The target is the bacterial very short patch repair endonuclease.

Target sequence: MMSGIRGKDTKPELMIRKALHARGYRYRLHSPAVPGKPDLFLRRYGAAIFVHGCFWHGHDCHLFKLPSTRTEFWQQKIDRNRARDAEVEAALREQGWRRLVIWECALKGKFRKSLDAVLDEVAAWLAGDCRSLEIRGAG

Starting minibinder: QEDAEKVIDALFELVADLAEGDDDGPEEEIRKFVDKNREDIKAYYDLDDEELELFVDSMVDIVEALRQ

Folding the sequences together gives this model.
């Protein structure tokens, strides 16, 4: 009997972790001293990487549309998450950490990029000196 | 399109209802809804079949986050 564990094995953060590891990058999955509990922390680069769901974090893209039912309920939850994201960004900046966000829309849906293209952007950013980057869908 | 928008509203009503409960199996309920409304959800978010499977996982994660 073949069990379906596709969801866990194909989650966007797992896709990114596997692809970075295959390219020879090393990272920590648990870095309690780094604000926001990043999905990956690359100590060599001082870089915190976050893989964000577009709905849950209220990203301005085609994967986010505020529902017309229970609208105030959803708006409040998403606003709270956005506020927390802003606090995390400020804390990372204050502590001198680099910040990379990879949005879900870069990895799936109409405007997705190939995984290799996303990883090329990550690699270029890591090799450069920019403090912050957000990678989103191509559209 | 209008029908797809109503489907998405119903999906998030289901997600909110599941979050208010403590019953087992939010994934099963979400999967049943998504499978029944597969083409409307795919069209609304421009997803292929593989991406729809990830969508179910995302909805389950939202339920669990709301239950916190």
């Amino acid at each position: 009997m073949m069990s379906g564990i596709r969801g866990k094995d194909t989650k966007p953060e797992l896709m990114i972790r596997k692809a970075l590891h295959a390219r020879g990058y090393r990272y920590r999955l648990h870095s309690p001293a780094v604000p926001g509990k990043p999905d990956l922390f690359l100590r060599r680069y001082g870089a915190a990487i976050f893989v964000h769901g577009c709905f849950w974090h209220g990203h301005d893209c085609h994967l986010f549309k505020l529902p017309s039912t229970r609208t105030e309920f959803w708006q409040q939850k998403i606003d709270r998450n956005r506020a927390r994201d802003a606090e995390v960004e400020a804390a990372l900046r204050e502590q001198g950490w680099r910040r990379l966000v990879i949005w879900e829309c870069a990895l799936k849906g109409k405007f997705r990029k190939s995984l290799d293209a996303v990883l090329d952007e990550v690699a270029a950013w890591l090799a450069g000196d920019c403090r912050s980057l957000e990678i989103r869908g191509a559209g | 399109q209008e029908d797809a928008e109503k489907v998405i509203d119903a999906l998030f009503e289901l997600v909110a209802d599941l979050a208010e409960g403590d019953d087992d199996g939010p994934e099963e309920e979400i999967r049943k809804f998504v499978d029944k409304n597969r083409e409307d959800i795919k069209a609304y978010y421009d997803l292929d079949d593989e991406e729809l499977e990830l969508f179910v996982d995302s909805m389950v994660d939202i339920v669990e986050a709301l239950r916190q």

All structures and binding effects described here are computational predictions, not experimental measurements.

## Variant 1: F12Y and E13W

In terms of predicted binding, F12Y with E13W is a large step backward from the parent, here the starting design. In the binder's first helix, F12 rests against target F55, P67 and W74, while E13 hydrogen-bonds to target T69 and forms a salt bridge with R70. The mutations add a hydroxyl to one residue and replace the charge of the other with a bulky indole. The variant cannot be placed reliably on the target, and this result alone does not show which change is responsible.

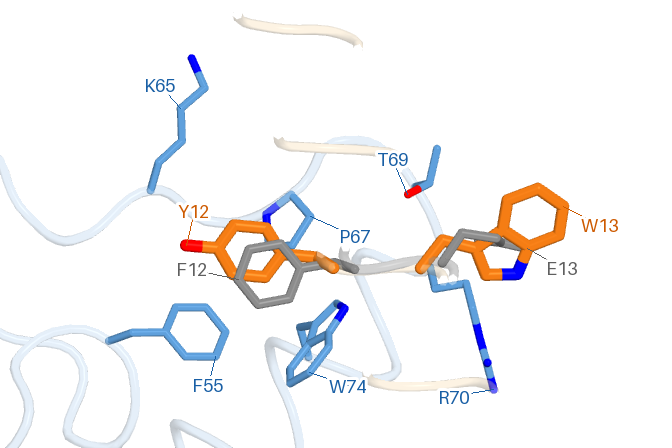
Binder mutations F12Y and E13W, with old side chains in gray and new ones in orange, beside target F55, P67, T69, R70 and W74 in blue. Throughout, dashed lines are the polar contacts of just the one model drawn; only those that persist from model to model count as bonds in the text.

## Variant 2: E50D and E51D

As a result of E50D and E51D, predicted affinity is gained. Both shorten an acidic side chain in the binder's third helix. Position 50 has no lasting contact in either form, while D51 preserves the salt bridge to target R112, the hydrogen bond to the G109 backbone and the packing against K108. New contacts appear farther away, including a salt bridge from binder E27 to target R6, but nothing local clearly explains the gain. This variant becomes the parent.

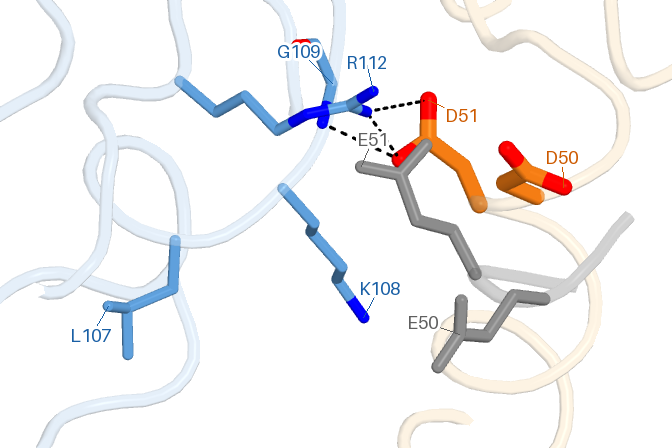
Binder mutations E50D and E51D, shown with target L107, K108, G109 and R112.

## Variant 3: F12T and D46E

F12T with D46E leaves the binder's modelled hold on the target much looser than the parent's. The small T12 still touches target P67 and W74 but no longer reaches F55. In the binder's loop, E46 adds a salt bridge and a backbone hydrogen bond to target K110. Since the loop gains contacts, the missing aromatic ring is the likelier cause, although the two effects are not separated.

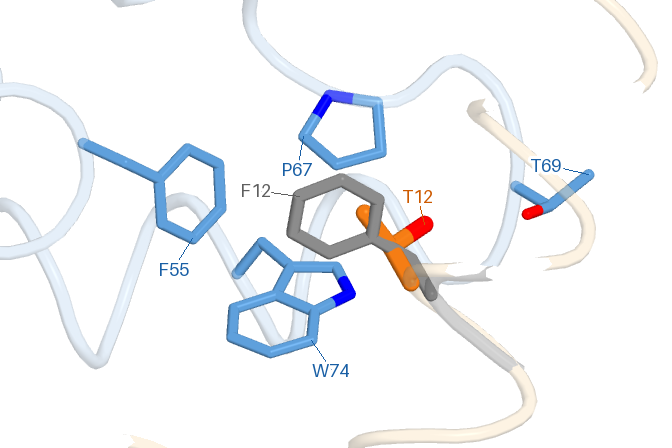
Binder mutation F12T, shown with target F55, P67, T69 and W74.

## Variant 4: F12D and I62T

F12D with I62T seems to diminish computed affinity sharply. In the parent, F12 and the third-helix residue I62 converge on target F55 and W74, with I62 also touching W56. The variant offers these rings a carboxylate and a small polar side chain, and no dependable bound arrangement emerges. Loss of hydrophobic packing at either position could account for this.

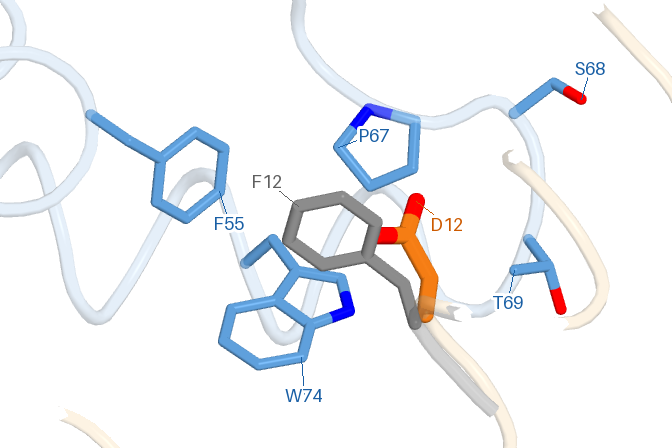
Binder mutation F12D near target F55, P67 and W74, with the variant superimposed on the parent's pose.

## Variant 5: L66W

The predicted verdict on L66W is greatly reduced binding. Near the end of the binder's third helix, L66 nestles among target W56, F73, W74 and K77. Tryptophan meets the same residues, but contacts shift elsewhere: binder V15 parts from target W74, and binder A16 from target R70. The larger ring may disturb the seating of the first helix, a cost that new polar contacts to target S68 and K110 apparently do not repay.

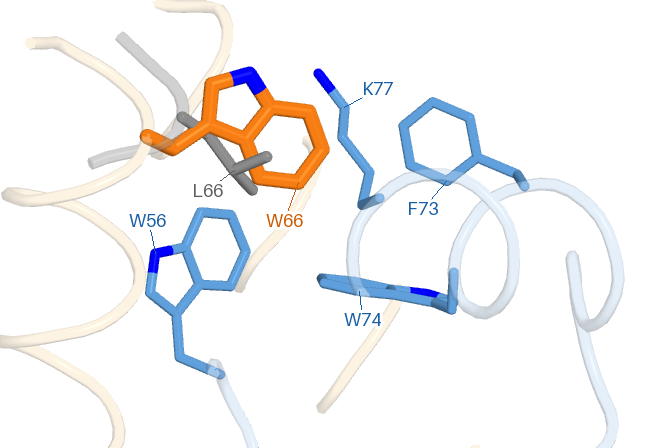
Binder mutation L66W among target W56, F73, W74 and K77.

## Variant 6: E13Y

With E13Y in the binder, predicted binding is much worse. The parent's glutamate hydrogen-bonds to target T69 and pairs with the positive charge of R70. Tyrosine is bulkier and neutral, so it cannot supply that salt bridge, and the variant has no convincing position on the target. The site appears to prefer an acid to an aromatic ring, which could also explain the result of variant 1.

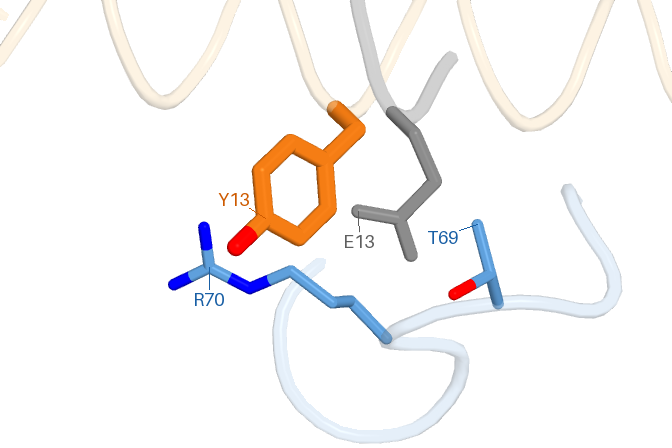
Binder mutation E13Y beside target T69 and R70.

## Variant 7: E27I and E64F

In terms of computed binding, E27I with E64F is neither a gain nor a loss. Isoleucine removes the salt bridge between the binder's second helix and target R6, while position 64, in the third helix, finds no steady partner before or after. The R6 bridge seems dispensable, unless shifts elsewhere, such as a new bridge from binder D46 to target K110, offset its loss. Neither mutation is kept.

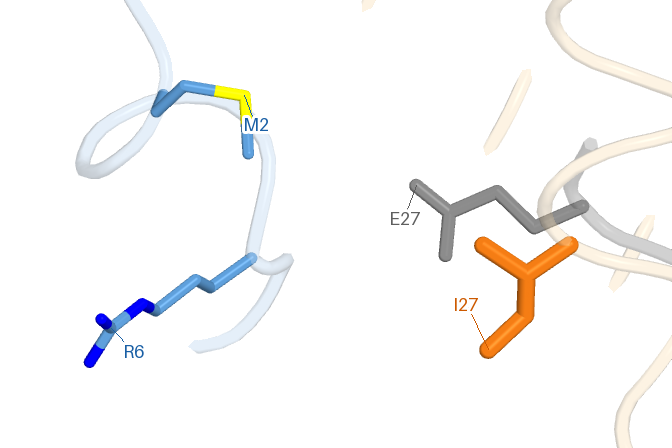
Binder mutation E27I, shown with target M2 and R6.

## Variant 8: F12D

As a result of F12D alone, much of the predicted affinity is lost. The ring that lies against target F55, P67 and W74 gives way to a short, charged side chain, and the bound geometry becomes uncertain. Stripping water from a carboxylate is costly, and this nonpolar patch probably offers little in return. F12D is thus sufficient for a large loss without the I62T that accompanies it in variant 4.

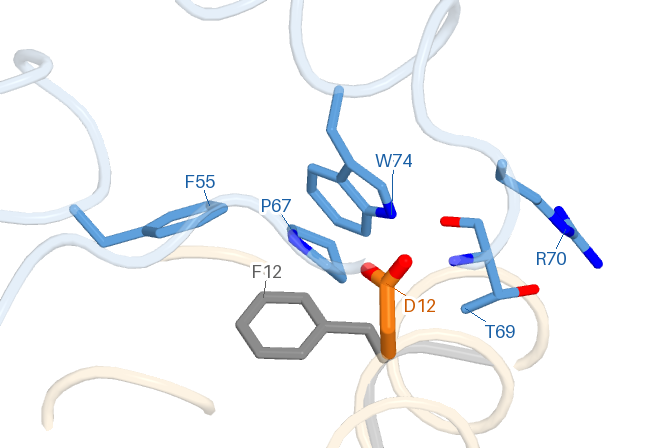
Binder mutation F12D, with the variant overlaid on the parent's pose, near target F55, P67, T69, R70 and W74.

## Variant 9: L66K

L66K is expected to leave the binder's grip far looser than the parent's. Lysine brings a positive charge to the place where leucine meets target W56, F73 and W74, close to the likewise positive K77. No trustworthy complex results, so charge burial and repulsion remain inferences. Taken with L66W, this suggests that the site selects for both moderate size and nonpolar character.

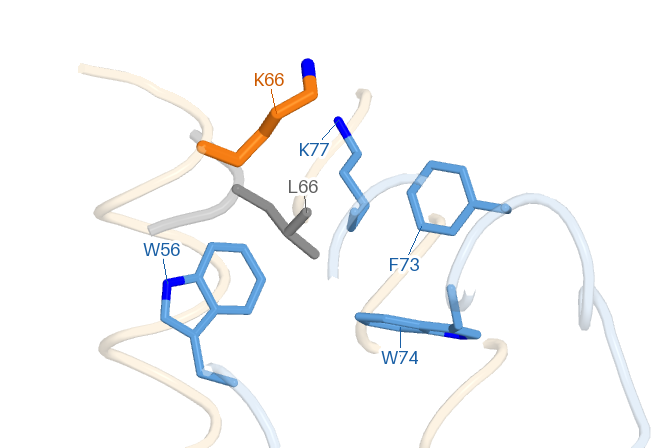
Binder mutation L66K, shown with target W56, F73, W74 and K77.

## Variant 10: F12Y

F12Y on its own seems to enhance predicted affinity. Tyrosine retains the aromatic packing against target F55, P67 and W74, and its hydroxyl has no evident hydrogen-bond partner. Meanwhile target K65 gives up some contacts with binder Y44 and Y45 and engages E5, I8 and D9 of the first helix, the last through a salt bridge. The benefit may therefore be indirect. This variant becomes the parent, and it points to E13W as the damaging mutation in variant 1.

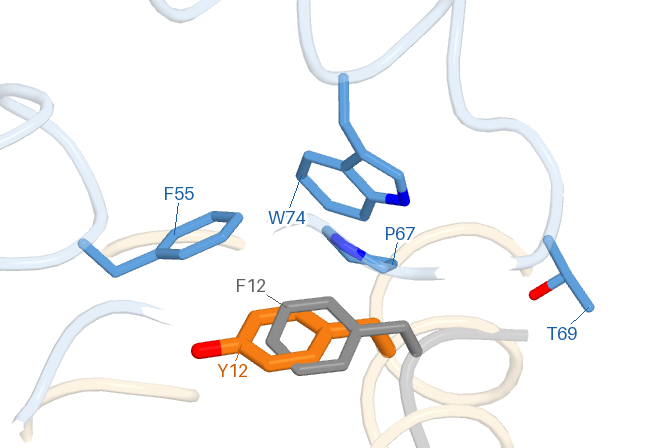
Binder mutation F12Y beside target F55, P67, T69 and W74.

## Variant 11: I8F and Y12V

The computed verdict on I8F with Y12V is severely reduced binding. In the parent's first helix, I8 touches target K65 and Y12 covers target F55, P67 and W74. The variant's placement is too uncertain for its contacts to be read. Removing the ring at position 12 fits the losses seen with threonine and aspartate, though added bulk at position 8 may contribute.

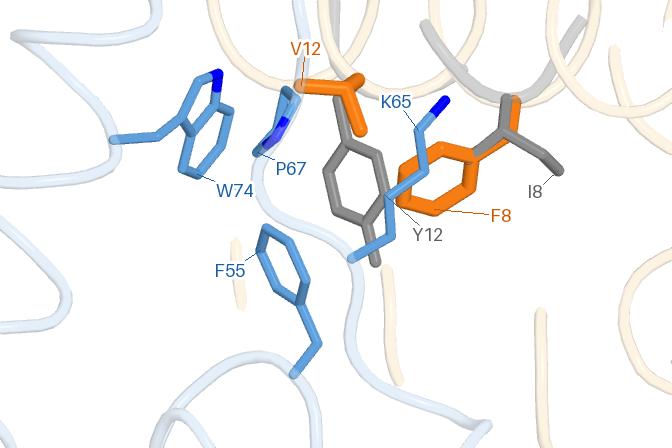
Binder mutations I8F and Y12V, shown with target F55, K65, P67 and W74.

## Variant 12: Y44F

With Y44F in the binder, predicted binding holds steady. This second-helix residue lies against target K65 with or without its hydroxyl, suggesting that the ring provides the contact. A few interactions change elsewhere, including the loss of those with target R6, with no clear net effect. The parent retains Y44.

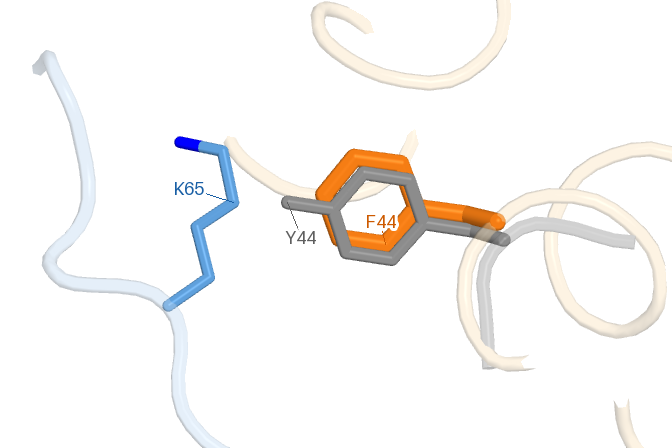
Binder mutation Y44F beside target K65.

## Variant 13: A16R

In terms of modelled binding, A16R is a major step backward. The small first-helix alanine sits against target R70, which also pairs with acidic residues of the binder. Arginine reaches target F73 but puts its own positive charge close to R70, and binder E5, I8 and D9 lose their contacts with target K65. Repulsion and crowding plausibly outweigh the added packing.

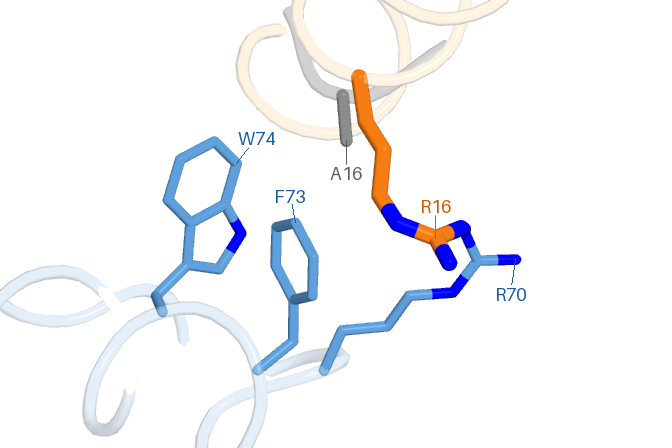
Binder mutation A16R, shown with target R70, F73 and W74.

## Variant 14: E13D and D46G

As a result of E13D and D46G, computed affinity rises. D13 packs less against target T69 and R70 than glutamate does, yet keeps both the hydrogen bond and the salt bridge, consistent with the carboxylate being what matters. In the loop, G46 gives up packing against target K110 but preserves the hydrogen bond between their backbones. Elsewhere, binder Y45 gains a backbone hydrogen bond to target H62, and binder E20 loses its bridge to R70. The gain cannot be assigned to either mutation, and both pass into the new parent.

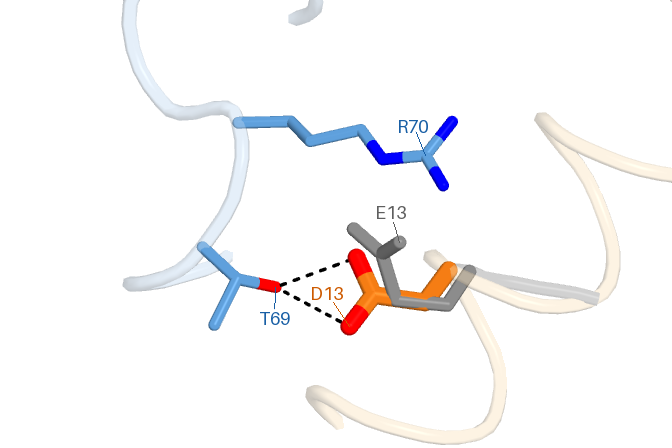
Binder mutation E13D beside target T69 and R70.

## Variant 15: A65I

A65I leaves the binder's predicted hold looser than the parent's. Both side chains touch target W56 from the third helix, so the extra bulk finds no new partner, and a hydrogen bond from binder S58 to target K108 disappears. Isoleucine branches close to the backbone and may fit this helical position less comfortably, but the contacts do not settle the cause.

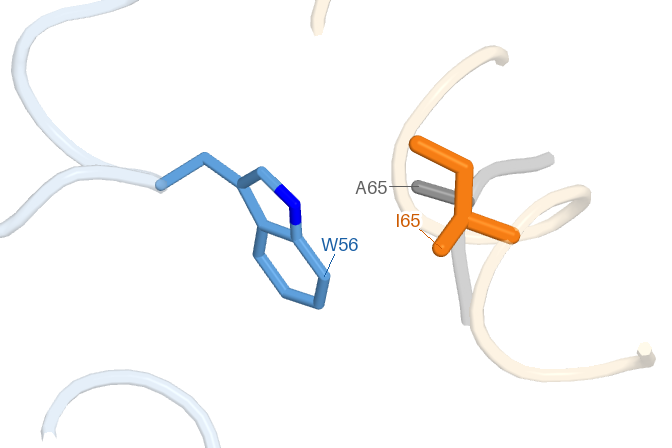
Binder mutation A65I beside target W56.

## Variant 16: L54W

L54W seems to enhance modelled affinity. Leucine at this third-helix position touches target T10 and K108. Tryptophan keeps K108, exchanges T10 for P12, and both packs against and hydrogen-bonds to target E104. An indole combines a broad nonpolar face with an NH donor, which probably suits this mixed surface. Binder S58 again loses its hydrogen bond to K108, so that loss need not be harmful. This variant becomes the parent.

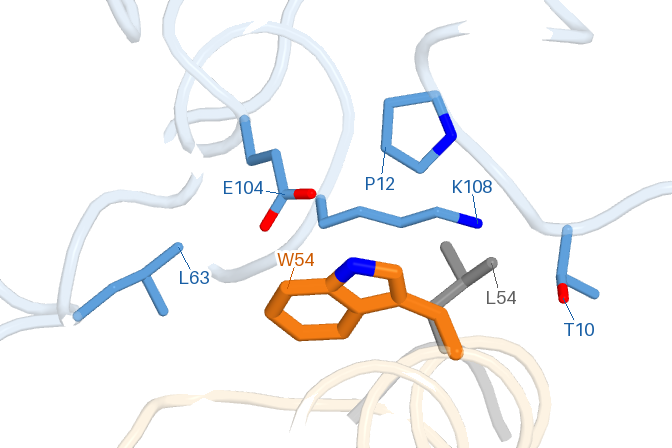
Binder mutation L54W among target T10, P12, L63, E104 and K108.

## Variant 17: A65Q

The predicted verdict on A65Q is essentially unchanged binding. Glutamine, like alanine, leans on target W56 and makes no further contact. Since a longer side chain is tolerated, the loss with isoleucine more likely reflects shape than size. The parent keeps A65.

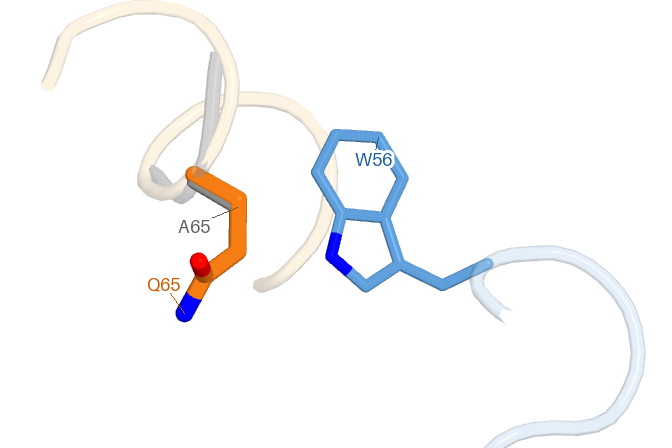
Binder mutation A65Q beside target W56.

## Variant 18: D61E

With D61E in the binder, computed binding stays about level. In the parent, this third-helix aspartate only grazes target K11, whereas the longer glutamate forms a salt bridge with it. Such a pair can cost as much in lost hydration and side-chain freedom as it returns, which may be the case here. The mutation is not adopted.

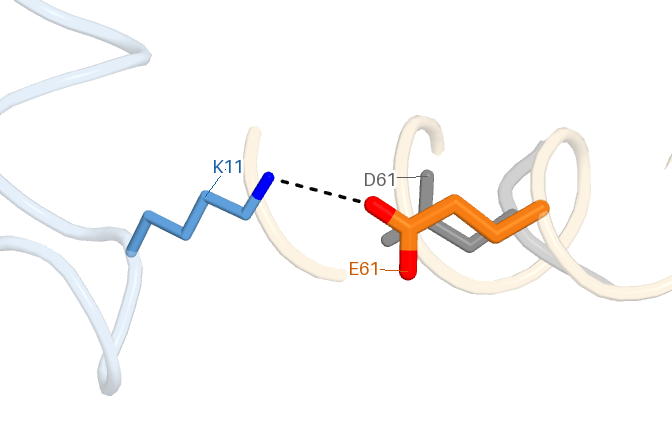
Binder mutation D61E beside target K11.

## The final design

The best design is variant 16, which carries F12Y, E13D, D46G, E50D, E51D and L54W. It is predicted to bind far better than the starting design, and its interface is modelled with confidence.

Final sequence: QEDAEKVIDALYDLVADLAEGDDDGPEEEIRKFVDKNREDIKAYYGLDDDDLEWFVDSMVDIVEALRQ

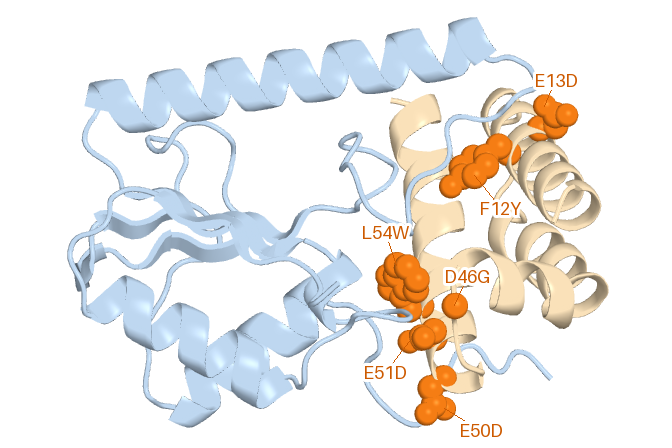
The whole final complex, with the target in pale blue, the binder in pale orange and the side chains that differ from the start as orange spheres.

## What the target wants from a binder

The predictions favor a well-fitted hydrophobic core over target F55, W56, P67, F73 and W74. Binder position 12 calls for an aromatic ring, with tyrosine preferred to phenylalanine, and position 66 does far better with leucine than with tryptophan or lysine. Binder V15, I62 and A65 complete this surface, although the first two are never varied alone. At position 54, tryptophan is favored, offering packing and a hydrogen bond to target E104.

Around the core, the favored designs meet the target's positive charges with acids: binder D9 pairs with target K65, binder D13 and D17 with target R70, and binder D48 and D51 with target R112. Either aspartate or glutamate serves at position 13. Position 44 accepts tyrosine or phenylalanine, and glycine suffices at 46, where the bond to target K110 runs through the backbone.

The predictions disfavor small or charged residues at binder position 12, aromatic rings at 13, arginine at 16 beside target R70, isoleucine at 65, and added bulk or positive charge at 66. They show little reward for salt bridges from positions 27 and 61, so an extra contact is not in itself a sign of a better design.